One acidic residue does much to define this site: an aspartate about four-fifths of the way along Protein Ves, the target. It lies near a glutamate, within a mixed surface of methionines, small residues and exposed backbone.

Target, Protein Ves: MEYFDMRKMSVNLWRNAAGETREICTFPPAKRDFYWRASIASIAANGEFSLFPGMERIVTLLEGGEMLLESADRFNHTLKPFQPFAFAADQVVKAKLTAGQMSMDFNIMTRLDVCKAKVRIAERTFTTFGSRGGVVFVINGAWQLGDKLLTTDQGACWFDGRHTLRLLQPQGKLLFSEINWLAGHSPDQVQ

Starting nanobody, the first parent: QVQLQESGGGLVQAGGSLRLSCAASGRTYRVFAMGWFRQAPGKEREFVAAILNIGGKTYDADSVKGRFAISRDNAKNTVYLQMNSLKPEDTAVYYCAASRSNDGIRSPESYEYWGQGTQVTVSS

Folding the sequences together gives this model.
């Protein structure tokens, strides 16, 4: 179990200075050649997503301006708050800020044909299904995870186990991403 | 919530230098820009300088060009205003400000968070 807080995370500036990335976790942990990765991006100008051949990316707008995502022969999509959008990360995808405001986005990348992510917004207490990977990020409210209290802009990631996220107040919103390993693949085999 | 605290103001002779500091705390990662404004008695609040949180691009008022420099220490969430070649007309209360939006970076109306101000007095 790895806890994170946006107030304390290291920031990686993009080469084009159009944005910055805060990495949440990778599997395997702290590896460049990962099977899945979670991060938060802050995007301040129009630009392109980095290419990751063999990966799928799911992007979820958390706060700020809506973005138009364009891939010339694949899609034009307006990314709206809390609505995850998936695309193959080997494509050139341009991001355009529609309101001129900085956007903040949750990103999860998974290796095609090995594992798959799902992203949803939880507004009630839930227990995970024991998938071999997960990430939570608190949008608002107070959430209990084991002995840890998580509030706005805090979260956790894990690689195994069942976890209960308890909402301690009548209102709350939490992003939950789970990682499921496809048939013939296991995190134990990728040591 | 972003909280801003200025320091480094004081009395200085014309031609001298001061360095103002603005320490930011709270949800600073949601700030688009930080800047400095000043207000002399009986006058409107005037833009001095600003710096973007991402990329670090800077903006200066014409009245301070070549004399003042804004900078940022990312590790400390602190913005600095280096003021050189100070003139009596630079005498004012200097305010640190932070904005979550990129519209009107030179306009005080575009800034949601303000410090309490620090007095700078330049004697002739």
């Amino acid at each position: 179990m790895e806890y994170f807080d946006m107030r304390k995370m290291s920031v990686n500036l993009w080469r084009n200075a159009a944005g910055e990335t805060r990495e949440i976790c990778t599997f395997p942990p702290a590896k460049r050649d990962f099977y899945w990765r979670a991060s938060i991006a802050s995007i301040a100008a129009n630009g392109e997503f980095s290419l990751f051949p063999g990966m799928e990316r799911i992007v979820t707008l958390l706060e700020g301006g809506e973005m138009l995502l364009e891939s010339a022969d694949r899609f034009n999509h307006t990314l709206k708050p809390f609505q995850p959008f998936a695309f193959a990360a080997d494509q050139v995808v341009k991001a355009k800020l529609t309101a001129g405001q900085m956007s903040m986005d949750f990103n999860i990348m998974t290796r095609l044909d090995v594992c798959k992510a799902k992203v949803r917004i939880a507004e009630r207490t839930f227990t995970t299904f024991g998938s071999r990977g997960g990430v939570v990020f608190v949008i608002n409210g107070a959430w209990q995870l084991g002995d840890k209290l998580l509030t706005t802009d805090q979260g956790a990631c894990w690689f195994d186990g069942r976890h209960t996220l308890r909402l301690l107040q009548p209102q709350g919103k939490l992003l939950f991403s789970e990682i499921n390993w496809l048939a013939g693949h296991s995190p134990d085999q990728v040591q | 919530q972003v909280q801003l605290q200025e320091s480094g103001g004081g009395l200085v002779q014309a031609g001298g230098s001061l360095r103002l500091s603005c320490a930011a705390s709270g949800r600073t990662y949601r700030v688009f820009a930080m800047g400095w404004f000043r207000q002399a008695p009986g006058k409107e609040r005037e833009f001095v300088a600003a710096i973007l949180n991402i990329g670090g691009k800077t903006y200066d008022a014409d009245s301070v060009k070549g004399r003042f420099a804004i900078s940022r220490d990312n590790a400390k969430n602190t913005v600095y205003l280096q003021m050189n070649s100070l003139k009596p007309e630079d005498t004012a209360v200097y305010y640190c400000a932070a904005s979550r939006s990129n519209d009107g970076i030179r306009s005080p109306e575009s800034y949601e968070y303000w410090g309490q101000g620090t007095q700078v007095t330049v004697s002739s």

The aspartate is D153 and the glutamate is E63. Both chains are numbered sequentially, so the nanobody positions do not follow an antibody numbering scheme. In the starting model, R27, Y29, R30 and F32 of CDR1, I54 of CDR2, and R100 and N102 of CDR3 make the main contacts. Each mutant was compared with the parent, the best design so far, and replaced it only if it scored higher. Every structure and every change in binding here was computed by a model; none was measured in a laboratory.

## Mutant 1: positions 27, 29 and 30

The mutations were R to S at position 27, Y to F at position 29 and R to I at position 30, all in CDR1. R27 formed a salt bridge with the target's D153, though it also sat near the like-charged R7. Y29 packed against the target's M6, R7 and D153 and hydrogen-bonded to D153. R30 packed on the target's E63 and M104 and paired with both acids.

Predicted affinity decreased greatly, and the parent stayed. The model gave no reliable placement for the new side chains. Removing two positive charges facing acids probably contributed.

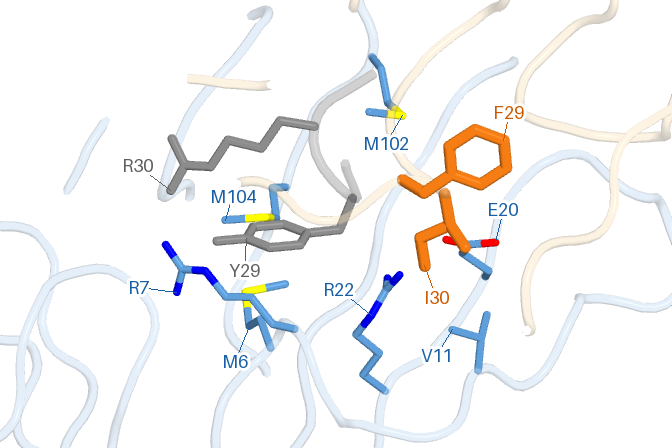
Close-up of R to I at position 30 and Y to F at position 29, laid onto the earlier design's pose, with the old side chains gray, the new ones orange and target residues including M6, R7, R22 and M104 blue. Here and below, any dashes link polar atoms that lie close in one sampled model; the description keeps to bonds found in a majority of the models.

## Mutant 2: positions 30, 52 and 53

Here the mutations were R to G at position 30, and L to R at position 52 and N to L at position 53 in CDR2. R30 bridged the target's E63 and D153, while L52 and N53 had no steady target contact.

The mutant scored far below the parent, which was kept. Its interface could not be modelled with confidence. G has no side chain to replace R30's charge, a likely part of the predicted loss.

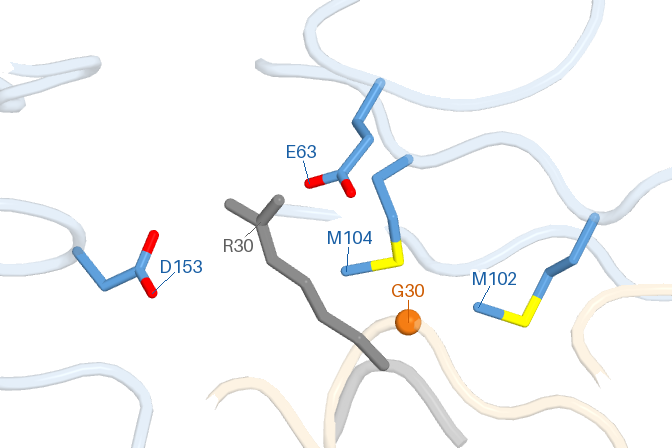
Close-up of R to G at position 30, with the target's E63, M102, M104 and D153.

## Mutant 3: positions 54, 101 and 102

This mutant combined I to V at position 54 in CDR2 with S to E at position 101 and N to Q at position 102 in CDR3. I54 packed on the target's G19, E20 and A44. S101 only brushed Q101, whereas N102 packed on G100 and hydrogen-bonded to its backbone.

The combination was predicted to destabilize the complex strongly, so the parent remained. With no dependable pose for the mutant, the contacts cannot show which mutation mattered.

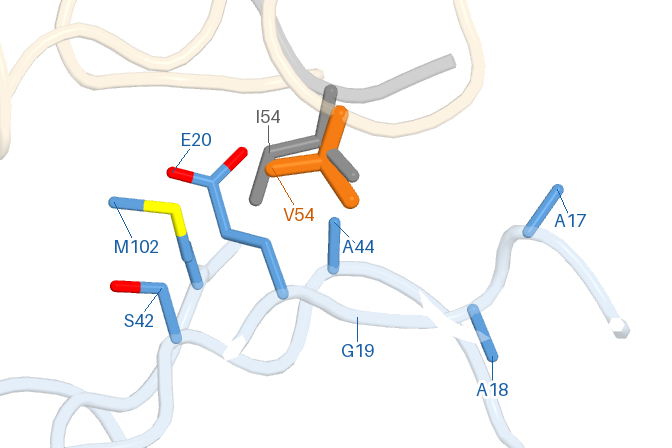
Close-up of I to V at position 54, with target residues including G19, E20, A44 and M102.

## Mutant 4: positions 29, 32 and 102

The mutations were Y to H at position 29, F to K at position 32 and N to A at position 102. Y29 served the target's M6, R7 and D153, F32 packed on A44, and N102 held G100 through packing and a hydrogen bond.

A large predicted loss followed, and the parent was retained. The new contacts could not be assigned reliably. One likely factor is that A102 has no polar side-chain group to replace N102's hydrogen bond.

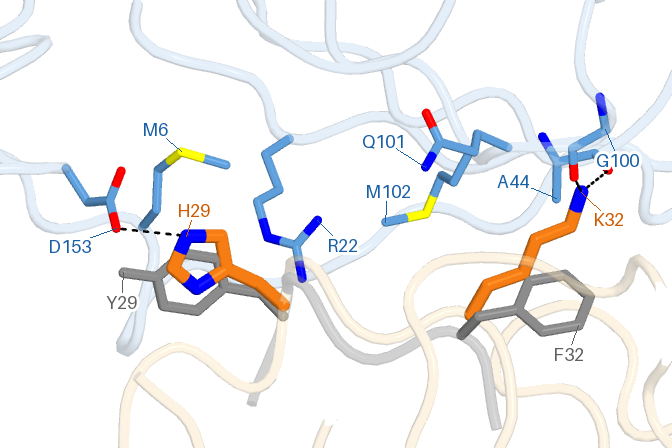
Close-up of Y to H at position 29 and F to K at position 32, with target residues including M6, A44, G100 and D153.

## Mutant 5: positions 29 and 101

Y to L at position 29 was paired with S to Y at position 101. Y29 had combined packing with a hydrogen bond to the target's D153; S101 had only a slight contact with Q101.

The pair was expected to reduce affinity by a wide margin, leaving the parent in place. The model did not settle on a trustworthy interface. L can pack but cannot hydrogen-bond through its side chain, which may explain some of the drop.

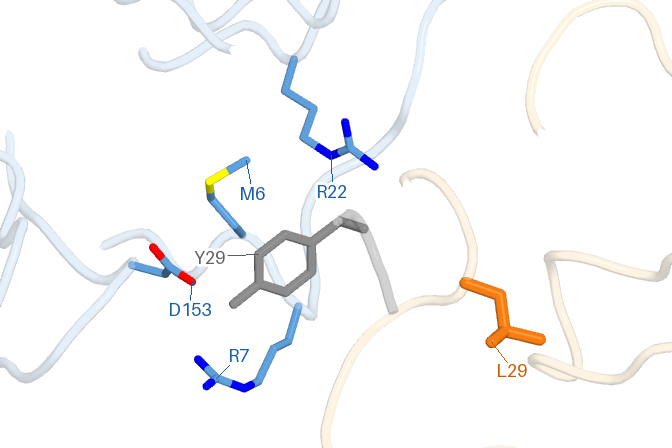
Close-up of Y to L at position 29, laid onto the earlier design's pose, with the target's M6, R7, R22 and D153.

## Mutant 6: positions 26, 54 and 100

The mutations were G to S at position 26, I to L at position 54 and R to K at position 100. G26 lightly touched the target's R7, I54 packed on G19, E20 and A44, and R100 formed a salt bridge with E63.

Predicted affinity again decreased sharply, and the parent stood. No new contact could be read with confidence. K keeps the positive charge and L stays nonpolar, so simple chemistry does not explain the result.

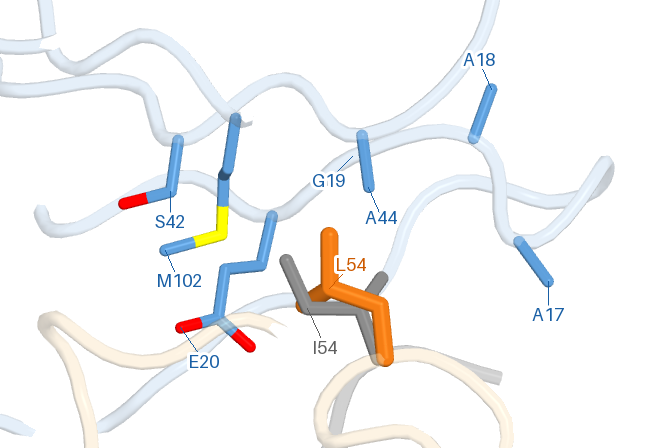
Close-up of I to L at position 54, with target residues including G19, E20, A44 and M102.

## Mutant 7: positions 29, 54 and 55

Y to L at position 29 and I to V at position 54 were joined by G to R at position 55 in CDR2. Y29 engaged the target's M6, R7 and D153, I54 covered G19, E20 and A44, and G55 made slight contact with L13 and A17.

The mutant scored far below the parent, which was not replaced. Its predicted placement was unreliable. The loss of Y29's hydrogen bond to D153 is one plausible contributor, though the three effects cannot be separated.

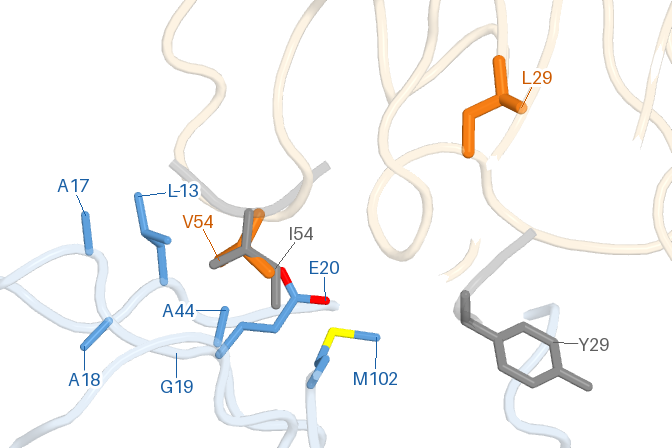
Close-up of I to V at position 54 and Y to L at position 29, laid onto the earlier design's pose, with target residues including L13, A17, G19 and E20.

## Mutant 8: positions 26, 27 and 55

The mutations were G to S at position 26, R to F at position 27 and G to E at position 55. G26 grazed the target's R7, G55 grazed L13 and A17, and R27 held a salt bridge with D153.

This trio was predicted to destabilize the complex, by a clear margin but less than the most severe losses. The parent was kept. Although the new pose was uncertain, F27 carries no charge to pair with D153, a probable disadvantage.

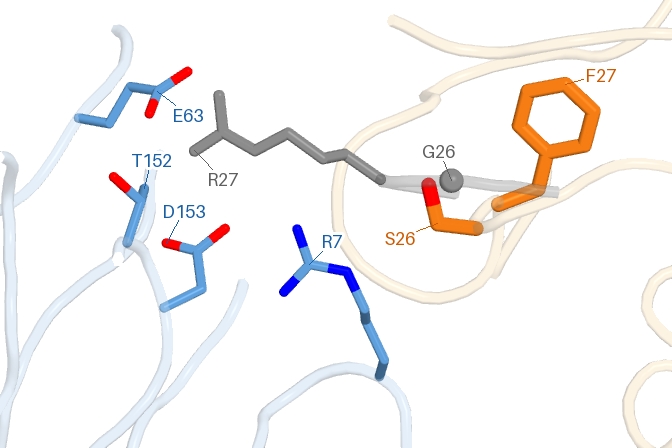
Close-up of R to F at position 27 and G to S at position 26, laid onto the earlier design's pose, with the target's R7, E63, T152 and D153.

## Mutant 9: positions 31, 32 and 103

The mutations were V to T at position 31 and F to N at position 32 in CDR1, and D to K at position 103 in CDR3. V31 lightly touched the target's M102, F32 packed on A44, and D103 had no steady contact.

A large predicted gain made this mutant the new parent. N32 packed on the target's A44 and M102 and hydrogen-bonded to the backbone of A44 and G100, while K103 packed on G100. T31 still made only slight contact. Elsewhere, S101 and N102 gained hydrogen bonds to the backbone of A99 and A44, respectively. N32's polar side chain probably suits this exposed backbone better than F did, but the mutations were not tested separately.

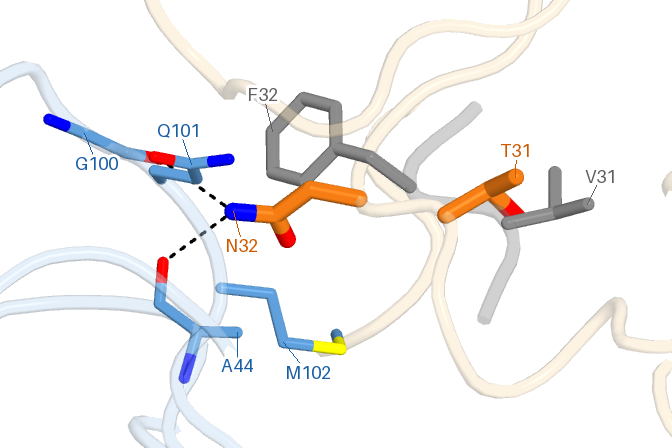
Close-up of F to N at position 32 and V to T at position 31, with the target's A44, G100, Q101 and M102.

## Mutant 10: positions 29, 54 and 101

From the new parent came Y to D at position 29, I to R at position 54 and S to Q at position 101. Y29 contacted the target's M6, R7 and D153. I54 now packed on M102 as well as G19, E20 and A44, and S101 packed on Q101 and hydrogen-bonded to the backbone of A99.

The changes were expected to reduce affinity greatly, so the parent did not change. No dependable pose emerged. D29 would put a negative charge near D153, a likely source of repulsion.

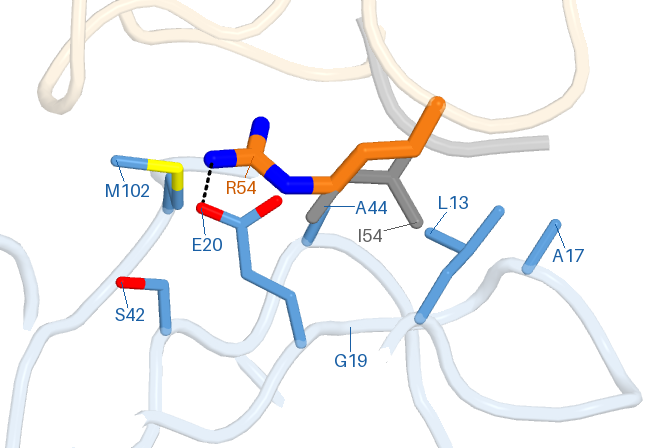
Close-up of I to R at position 54, with target residues including G19, E20, A44 and M102.

## Mutant 11: positions 32 and 54

N to D at position 32 was combined with I to V at position 54. N32 packed on the target's A44 and M102 and hydrogen-bonded to the backbone of A44 and G100; I54 packed on G19, E20, A44 and M102.

Predicted affinity was essentially unchanged, and the parent was kept. D32 retained packing only on M102, and V54 lost its M102 contact. R30 gained hydrogen bonds to the backbone of M102 and S103. S101 switched its bond from the backbone of A99 to that of G100, while N102 lost its packing and backbone-to-backbone bond with G100. These gains and losses may roughly have balanced.

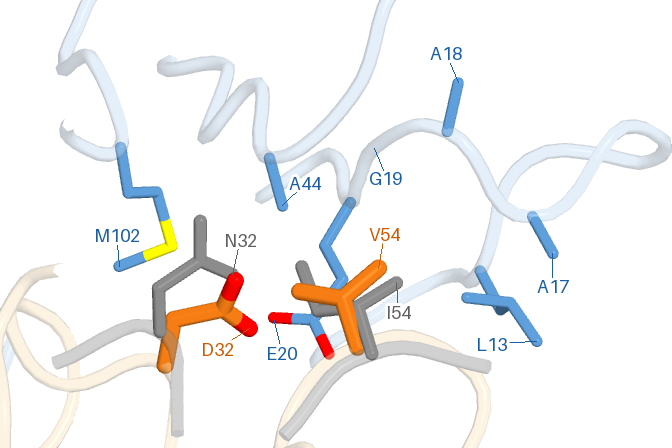
Close-up of I to V at position 54 and N to D at position 32, with target residues including G19, E20, A44 and M102.

## Mutant 12: positions 27, 32 and 100

The mutations were R to K at position 27, N to I at position 32 and R to F at position 100. R27 paired with the target's E63 and D153. N32 combined packing with backbone hydrogen bonds, and R100 formed a salt bridge with E63 plus a backbone-to-backbone bond with M102.

The mutant scored far below the parent, which remained. K27 made only slight contact with R7, T152 and D153. I32 kept its packing on A44 and M102 but lost its hydrogen bonds, and F100 kept only the backbone bond. I54 also lost contact with M102, and S101 lost its bond to A99. The weakened charge pairing with E63 and D153 is a reasonable partial explanation.

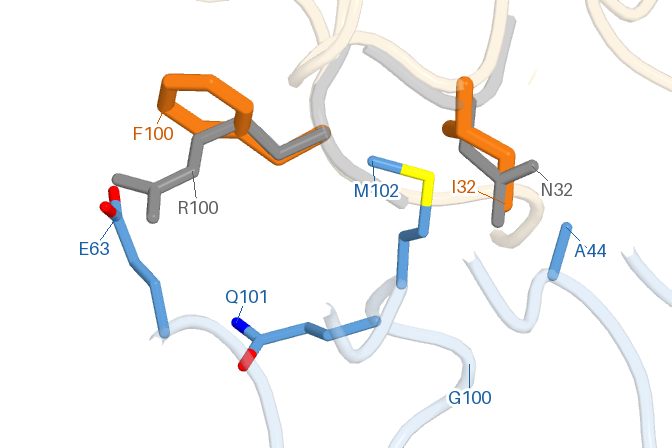
Close-up of N to I at position 32 and R to F at position 100, with the target's A44, E63, G100, Q101 and M102.

## Mutant 13: positions 31, 34 and 53

This mutant carried T to L at position 31, M to E at position 34 and N to S at position 53. T31 touched the target's M102 only slightly; M34 and N53 had no steady target contact.

A plain predicted gain made it the new parent. L31 still made only slight contact with M102, and E34 and S53 made no steady contact. The interface contacts therefore do not explain the improvement.

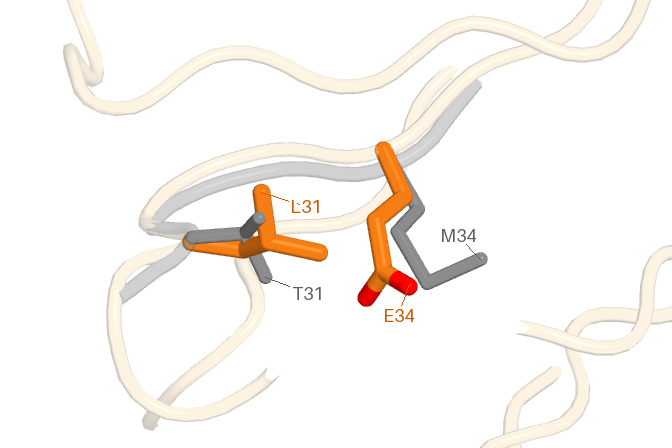
Close-up of T to L at position 31 and M to E at position 34, with no target residue close enough to be drawn.

## Mutant 14: positions 30, 102 and 103

The mutations were R to S at position 30, N to Y at position 102 and K to R at position 103. R30 packed on and paired with the target's E63. N102 packed on G100, shared a backbone-to-backbone bond with it, and hydrogen-bonded to the backbone of A44. K103 packed on G100.

Predicted affinity decreased clearly, leaving the parent unchanged. S30 barely reached E63 and M102. Y102 kept its G100 contacts but lost the bond to A44, and R103 packed on A99 instead of G100. The lost charge pair between R30 and E63 is a likely contributor.

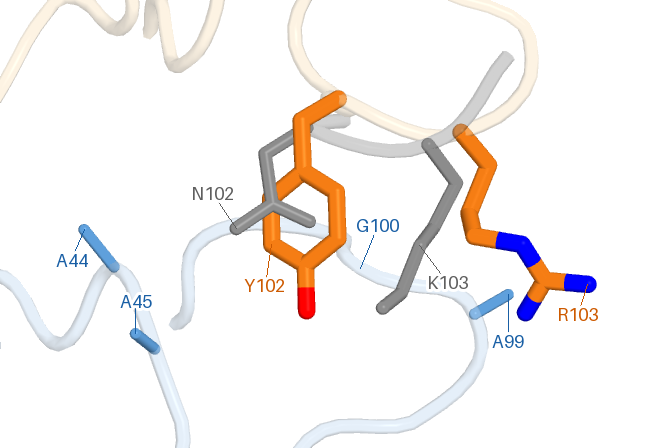
Close-up of N to Y at position 102 and K to R at position 103, with the target's A44, A45, A99 and G100.

## Mutant 15: positions 52 and 102

L to R at position 52 was paired with N to F at position 102. L52 had no steady target contact, while N102 held G100 and hydrogen-bonded to the backbone of A44.

The pair was predicted to stabilize the complex, a plain improvement that made it the new parent. R52 now hydrogen-bonded to the backbone of the target's A44. F102 kept its packing and backbone-to-backbone bond with G100, and R30 gained a bond to the backbone of M102. R52 may have made up for the A44 bond lost with N102, though the two mutations were not separated.

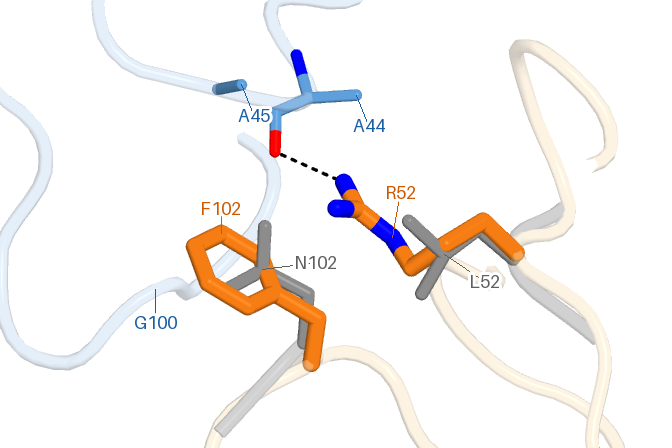
Close-up of N to F at position 102 and L to R at position 52, with the target's A44, A45 and G100.

## Mutant 16: positions 31 and 55

The mutations were L to I at position 31 and G to K at position 55. L31 lightly touched the target's M102, and G55 lightly touched A17.

The mutant scored clearly below the parent, which was retained. K55 packed on A17 and hydrogen-bonded to the backbone of N16, and Y29 gained packing on R22. I31's contact stayed slight, but R52 lost its bond to the backbone of A44. That lost bond may have outweighed the new contacts.

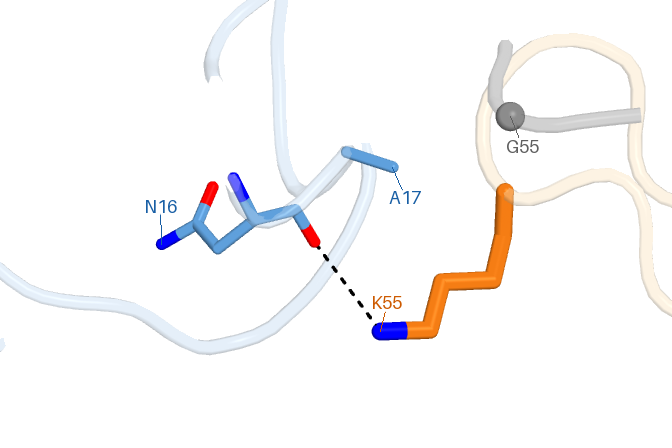
Close-up of G to K at position 55, with the target's N16 and A17.

## Mutant 17: positions 32, 55 and 102

This mutant combined N to D at position 32, G to S at position 55 and F to R at position 102. N32 packed on the target's A44 and M102 and bonded to the backbone of A44 and G100. G55 grazed A17, and F102 packed on G100 and shared a backbone-to-backbone bond with it.

A large predicted loss left the parent in place. D32 barely touched A44, and S55 still only grazed A17. R102 kept the G100 contacts and added packing on L97 and Q101. However, R30 and R100 lost their bonds to the backbone of M102, and R52 lost its bond to A44. The broad loss of hydrogen bonds probably outweighed R102's added packing.

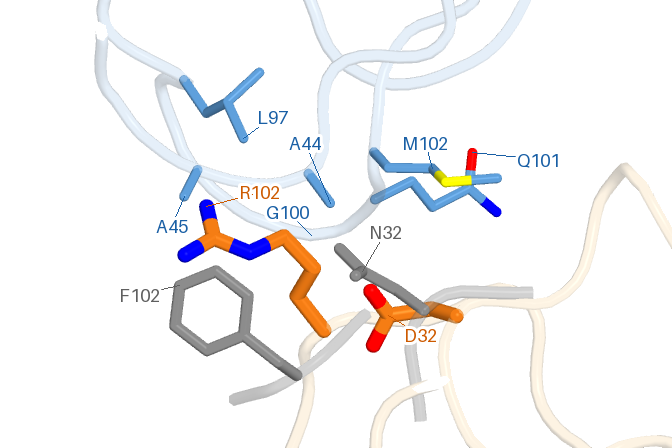
Close-up of F to R at position 102 and N to D at position 32, with target residues including A44, L97, G100 and M102.

## Mutant 18: positions 27, 30 and 100

The mutations were R to Y at position 27, R to K at position 30 and R to D at position 100. R27 paired with the target's E63 and D153. R30 paired with E63, packed on it and M104, and bonded to the backbone of M102. R100 now contributed only a backbone-to-backbone bond with M102.

The mutant was expected to reduce affinity greatly, and the parent was not replaced. Y27 barely touched T152 and D153. K30 still paired with both acids but lost its contacts with M102 and M104, and D100 had no steady contact. N32 also lost its packing on A44 and its bonds to A44 and G100. Y27's lack of a positive charge is one likely reason.

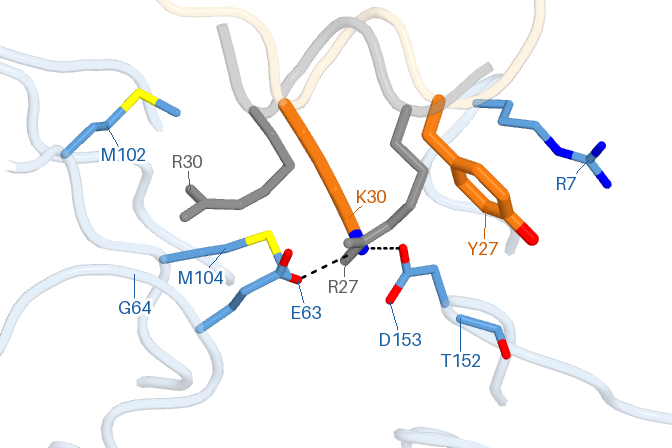
Close-up of R to K at position 30 and R to Y at position 27, with target residues including R7, E63, M104 and D153.

## The best design

The best design overall was mutant 15, predicted to bind far better than the starting nanobody.

Final nanobody: QVQLQESGGGLVQAGGSLRLSCAASGRTYRLNAEGWFRQAPGKEREFVAAIRSIGGKTYDADSVKGRFAISRDNAKNTVYLQMNSLKPEDTAVYYCAASRSFKGIRSPESYEYWGQGTQVTVSS

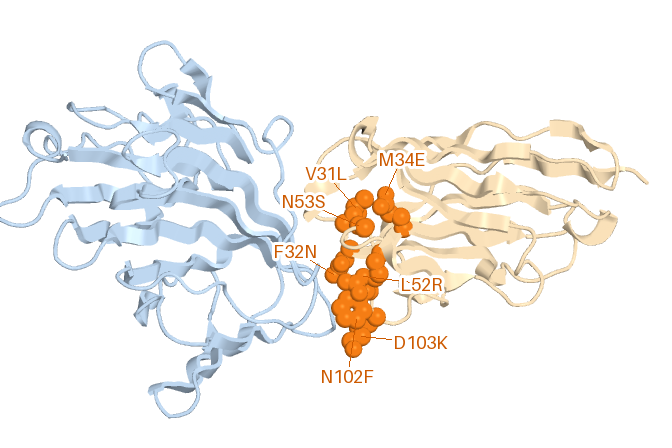
The whole final complex, with the target pale blue, the binder pale orange and the side chains that differ from the start shown as orange spheres.

## What this target wants from a binder

The predictions favor positive charge facing the target's E63 and D153. R served best at positions 27 and 30, and K did not match it in the combinations tried. R100 also outlasted K, F and D, although in the final model it contributes only a backbone bond to M102. Y29 offers both packing and a hydrogen bond to D153; mutants with F, H, L or D there all scored lower, always alongside other mutations.

Near A44, G100 and M102, the predictions favor a polar side chain that can also pack. N32 does this, whereas I and K appeared only in losing combinations. D matched the parent once and fell far below it once. R52 adds a bond to the backbone of A44 in the best design, but it also appeared in a poor mutant that lacked R30.

I54 suits the small surface around G19, E20 and A44. V came level once but otherwise fell in combinations, as did L and R. At position 102, F belongs to the best design and N worked in earlier parents, while A, Q, Y and R appeared only in losing mutants. K103 arrived with the largest gain and packs beside G100.

The safest course is to avoid removing the R residues at 27 and 30, placing negative charge at position 29, or enlarging G55, since no replacement there improved a design. S101 likewise had no successful replacement. L31, E34 and S53 came with a gain that the contacts do not explain, so they are worth testing one at a time. Because most mutations were tried together, these preferences remain predictions about combinations rather than proven effects of single residues.